# Side-chain replacements in a minibinder against an N-acetyltransferase

Target, an N-acetyltransferase from Alphaproteobacteria: MRYQVQAATSADVAYVANLLEDQHAAADWPEKQPCDRLIEACAFSTQIWAARRVSDGATTALWGVTPRLDNPEIGYVWMLPVAKFDGESRDFSMLCRLVFAEMLDQFPRLEQHIDTREDRMLDLLRELGFQIGAPQRQLGSPGILHHVWLESEHLRHPSNHPSGRMVH

Starting binder, 87 residues: MRIDIKRIKRAIDDDDDLTEAIIEVYEAIFRYFFLLLFIYASRASSDDDDDDDDDDYKERIKELKKELRELISKLESLLEEARRRRR

Backbone model:
Amino acid sequence: MRYQVQAATSADVAYVANLLEDQHAAADWPEKQPCDRLIEACAFSTQIWAARRVSDGATTALWGVTPRLDNPEIGYVWMLPVAKFDGESRDFSMLCRLVFAEMLDQFPRLEQHIDTREDRMLDLLRELGFQIGAPQRQLGSPGILHHVWLESEHLRHPSNHPSGRMVH
Amino acid sequence: MRIDIKRIKRAIDDDDDLTEAIIEVYEAIFRYFFLLLFIYASRASSDDDDDDDDDDYKERIKELKKELRELISKLESLLEEARRRRR
């Protein structure tokens, strides 16, 4: 199976929101459902990307980037793989490279904080060229997190795939 | 309670220590929000969504929900303090 990445449409976001709602027994969420939070994340983001499986058009992942409030040259990146990718992590990491290259055209630096327990995500980010800081308890955060960041000279680009710009 | 971006932007237009605290808490809320979404999405994409994985995810979700509630409560308190300082 093959996948295709492009700027997310409202249909992509709605599809993922419905998946999250179906998988979430909503009774004990403290204040907001996962679909509402995804919609808020999209509203804050200046780029939103979706992966679709070519065989059936299903949305399999979303990515987004939000300018940091205190330094809008830094993009706070998020990603949400919601289905298994055929060809395993190789296909997903290739799509990640395309998406992050587009985000780096807008933001000289991408950042996120990843819980130390997310070994597979940290391995993926390391493979993509993210720098992984030492685990630290962040002020205002309840867990032990890795600060991770990516700048354009560190992104590994195995493909000459043409980049489409997000229109949103 | 929804996060109202207009209220946050109004609060951080002031150049003071309260602005710094609001930004820190807001960004922590974003971090925890995406961690929680990632856990829900990981359950959707796992071949192994059987019993044992369910228990681990439930405990993680419970911890993250509690922490997110506390951060949102702190943001409300900071936004109220920002309103009081304008007067």

The target site combines helical residues such as R37, E40, A41 and F44, strand residues such as T66, Y76, W78 and L80, and loops carrying W29, L69 and P142. All structures and binding outcomes here are computed, and none comes from an assay.

Each step modifies the parent sequence, meaning the best design so far. The first parent is the starting binder, which has no reliably predicted position on the target.

## 1. E67D

Bottom line on E67D: predicted binding is about the same. The replacement shortens an acidic side chain in binder helix 3, and D67 only grazes target P142. The parent sequence stays.

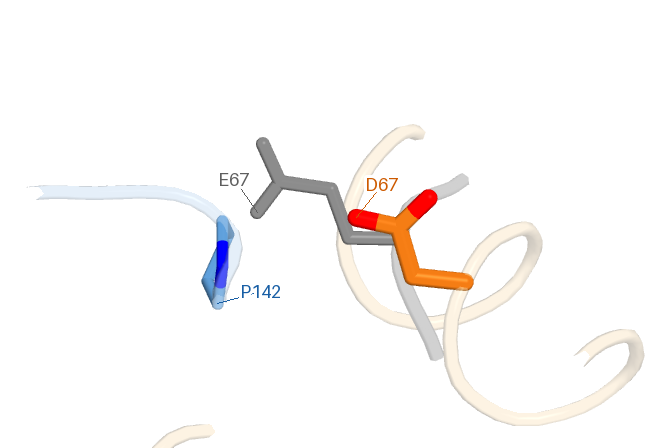
E67D beside target P142, with the old side chain in gray, the new one in orange and the target in blue. Here and below, any dashes link polar atoms that lie close in one sampled model; the text follows the consensus of the predictions, so the two can differ.

## 2. R60K

R60K on the binder: computed binding is roughly flat against the parent sequence. This helix 3 position keeps its positive charge, and neither version can be placed on the target with confidence. R60 is retained.

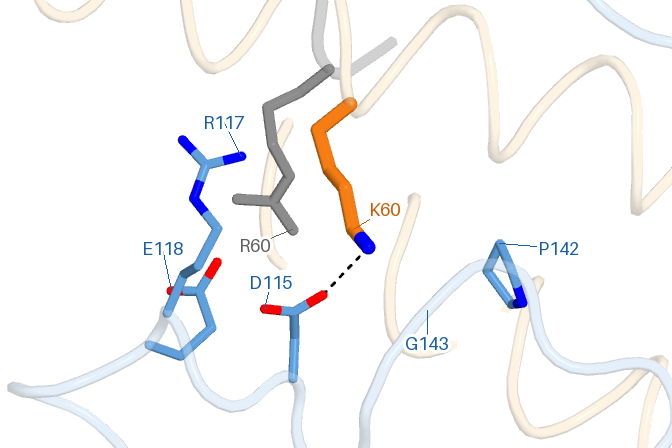
R60K with target D115, R117, E118 and P142.

## 3. F38M+K65S

F38M+K65S is predicted to favor complex formation. Where the parent had no dependable placement, M38 in binder helix 2 now rests against target M121, while S65 in helix 3 brushes target E31. Flexible methionine may fit better than a rigid ring, but neither replacement is tested alone. Both carry forward.

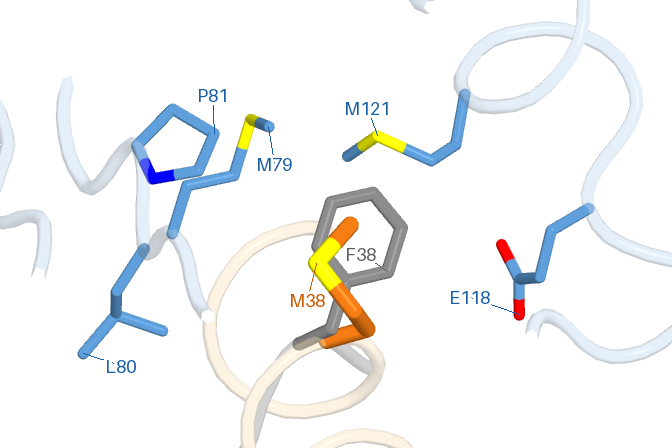
F38M with target M79, L80, P81, E118 and M121.

## 4. K9L

K9L is expected to make the design a much tighter binder than the parent sequence. Lysine and leucine alike only skim target L69 from binder helix 1, so direct contact does not explain the gain.

Nearby, binder R2 now meets target I39, binder D4 meets target A43, and binder I5 forms a backbone-to-backbone hydrogen bond with that same alanine. Contacts with target L80 and P30 are lost. Leucine may help settle the binder's N-terminal segment against the target. K9L carries forward.

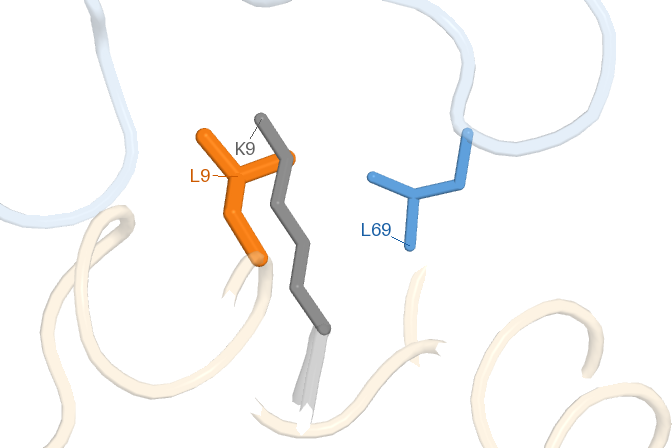
K9L beside target L69.

## 5. R2P+Y40E

Bottom line on R2P+Y40E: poorer predicted binding. In binder helix 2, Y40 lies against target H24, P34 and R37. Glutamate keeps the latter two and adds a salt bridge to target R37, but loses H24. In the binder's opening loop, proline gives up arginine's contact with target I39.

The binder shifts, and its I5 loses the hydrogen bond to target A43. The new charge pair apparently cannot offset these losses, which either replacement could cause. Both are dropped.

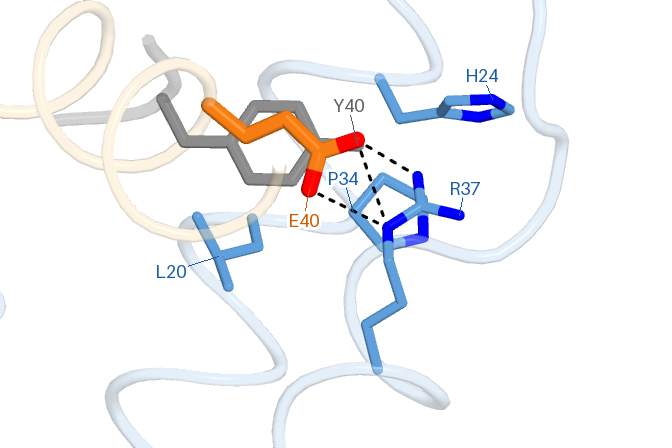
Y40E with target L20, H24, P34 and R37.

## 6. F33K+K58Y

F33K+K58Y on the binder: modelled binding is sharply down against the parent sequence. F33 in binder helix 2 covers target E40, A41 and F44. Lysine forms a salt bridge with target E40, but leaves the two nonpolar residues and sits near the like charge of target R37. Binder position 58, in helix 3, touches target W29 either way.

The binder also moves and sheds N-terminal contacts. Losing the F33 ring is a plausible cause, though this pair does not isolate it. Neither replacement is kept.

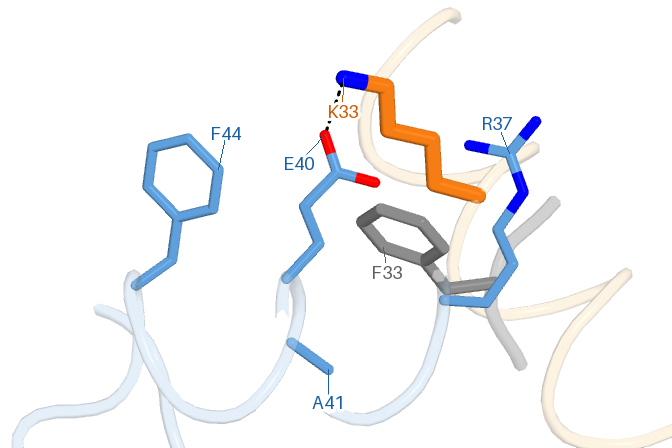
F33K with target R37, E40, A41 and F44.

## 7. D4Q+K66R

D4Q+K66R is predicted to strongly disfavor complex formation. Binder loop residue D4 touches target A43, whereas glutamine finds no lasting partner. Position 66 in binder helix 3 has none before or after. Binder I5 loses its hydrogen bond to target A43 and its contact with T46, suggesting a disturbed N-terminal segment. The parent sequence stands.

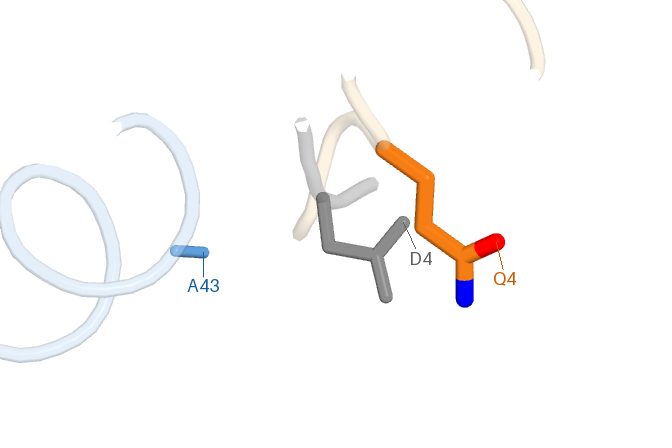
D4Q beside target A43.

## 8. F33N

F33N is expected to give a looser binder than the parent sequence. Asparagine hydrogen-bonds to target R37, including its backbone, but gives up the ring's packing against target E40, A41 and F44. Binder I5 loses contacts too. Together with step 6, this suggests that polar bonds substitute poorly for nonpolar coverage here. F33 stays.

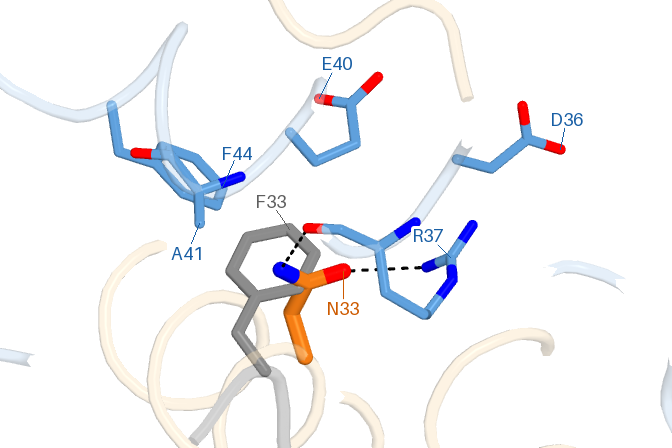
F33N with target R37, E40, A41 and F44.

## 9. E27I+Y40P

Bottom line on E27I+Y40P: much poorer predicted binding. Both positions lie in binder helix 2. Isoleucine removes E27's salt bridge to target R68, along with a possible repulsion from target D70. Proline still reaches target H24 and P34 and adds W29, but loses R37.

The missing salt bridge and proline's tendency to disrupt helices could each contribute, and the binder's N-terminal contacts with target A43 disappear as well. The pair is discarded.

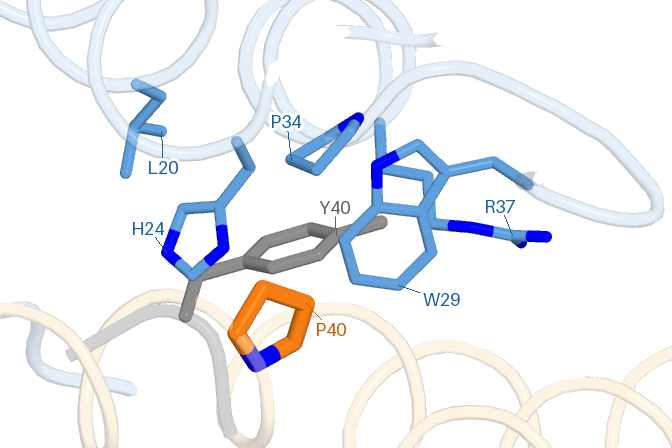
Y40P with target H24, W29, P34 and R37.

## 10. F30R

F30R on the binder: computed binding falls far below that of the parent sequence. F30 in binder helix 2 sits against target strand residues T66, Y76 and W78. Arginine keeps Y76 and hydrogen-bonds to target T66 and the P67 backbone, but loses W78. Binder N-terminal contacts are again lost. This aromatic patch seems to suit a ring better than a charged group, and F30 remains.

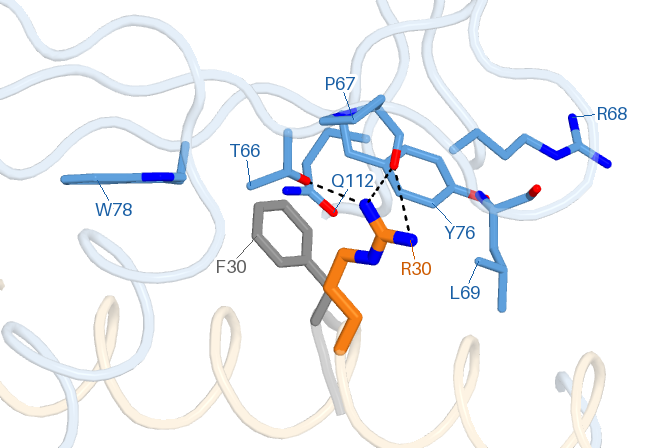
F30R with target T66, P67, Y76 and W78.

## 11. I5T+L37Y

I5T+L37Y is predicted to leave complex formation largely unaffected. In binder helix 1, threonine trades the backbone bond with target A43 for a hydrogen bond to the backbone of target F44. In binder helix 2, tyrosine keeps leucine's contacts with target W78 and L80, adds L38 and A41, and bonds to the target R37 backbone. A gain at one position may cancel a loss at the other, or both may be neutral. Neither carries forward.

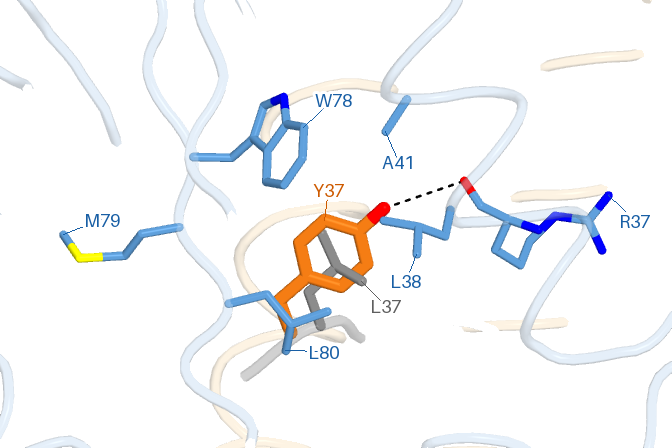
L37Y with target R37, L38, A41, W78 and L80.

## 12. D4L

D4L is expected to loosen binding relative to the parent sequence. Leucine makes only glancing contact with target A43, and binder I5 loses both its backbone hydrogen bond and its packing against target F44. Since that bond also disappears in the glutamine variant, aspartate may support the local backbone shape, perhaps by capping helix 1. D4 stays.

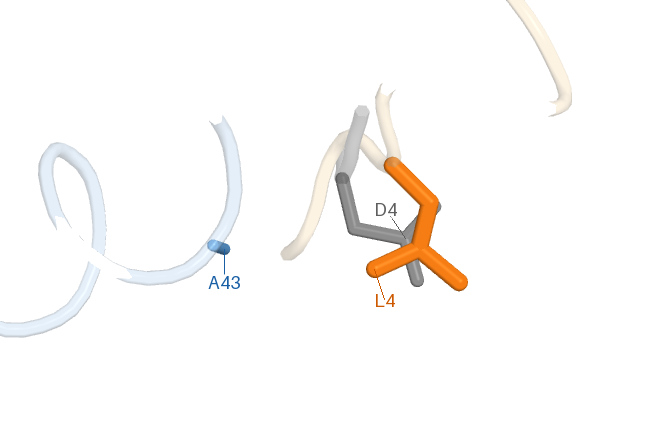
D4L beside target A43.

## 13. L37F

Bottom line on L37F: improved predicted binding. Phenylalanine preserves the contacts with target W78 and L80 and extends to target R37, L38 and A41. The larger ring plausibly fills the space between the target's helix and strand. Tyrosine reaches similar residues in step 11, where its hydroxyl or the accompanying I5T may mask a benefit. Binder M38 also gains target M79, while binder R2 loses target I39. L37F joins the parent sequence.

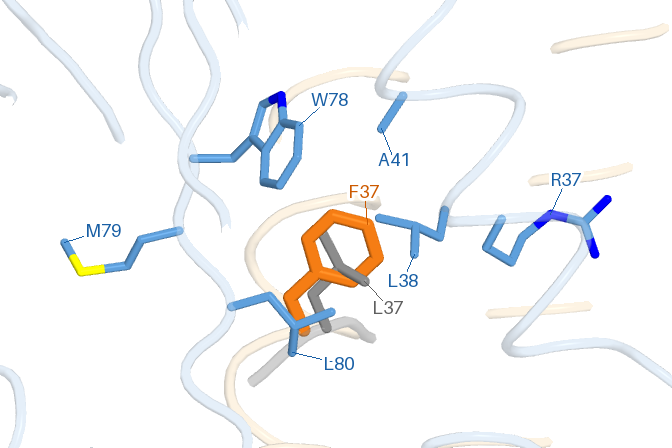
L37F with target R37, L38, A41, W78 and L80.

## 14. I23V

I23V on the binder: modelled binding is about level with the parent sequence. Both side chains reach target L69 and D70 from binder helix 2, so isoleucine's extra carbon appears to add little. The parent keeps I23.

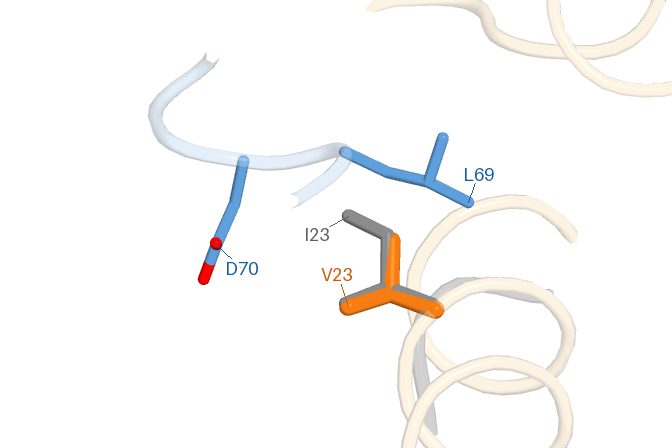
I23V with target L69 and D70.

## 15. R31L

R31L is predicted to have little effect on complex formation. R31 in binder helix 2 touches target H113 and Q138 and hydrogen-bonds to S141. Leucine keeps target H113 and exchanges the others for L145, so new packing may balance the lost polar contact. It is not adopted.

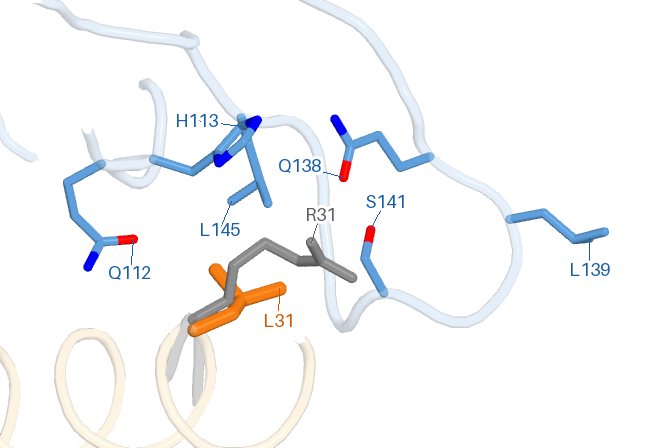
R31L with target H113, Q138, S141 and L145.

## The resulting design

The best design carries K9L+L37F+F38M+K65S. It has a confidently modelled interface and far better predicted binding than the start.

Final sequence: MRIDIKRILRAIDDDDDLTEAIIEVYEAIFRYFFLLFMIYASRASSDDDDDDDDDDYKERIKELSKELRELISKLESLLEEARRRRR

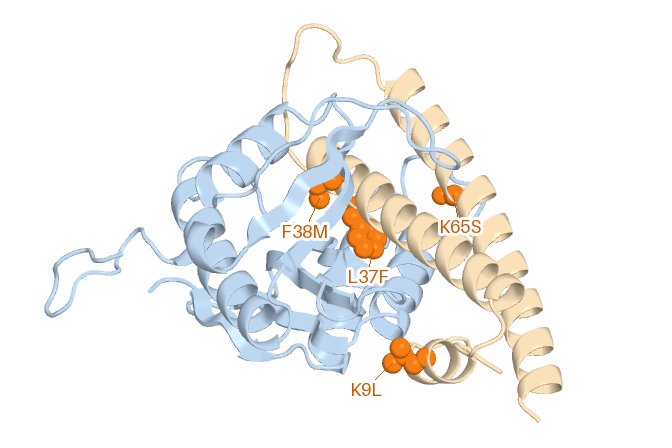
The final complex, with the target in pale blue, the binder in pale orange and the side chains that differ from the start as orange spheres.

## What this target wants from a binder

The predictions favor a largely hydrophobic face on binder helix 2. Phenylalanine is preferred at binder position 30 against target T66 and W78, at 33 against target A41 and F44, and at 37 between target L38 and L80. Binder M38 extends this face to target M121, although its benefit is seen only together with S65. Binder E27, paired with target R68, and binder Y40 seem worth keeping, but are likewise tested only in combinations.

At the binder's N-terminus, the predictions favor leucine at 9 and aspartate at 4, apparently because they help I5 pair its backbone with target A43. Binder positions 23 and 31 tolerate valine and leucine, respectively.

The predictions argue against charged or polar replacements for binder F30 and F33, against replacing D4 and, less certainly, against proline in helix 2. In these steps, a new salt bridge or hydrogen bond never makes up for lost aromatic packing in computed binding.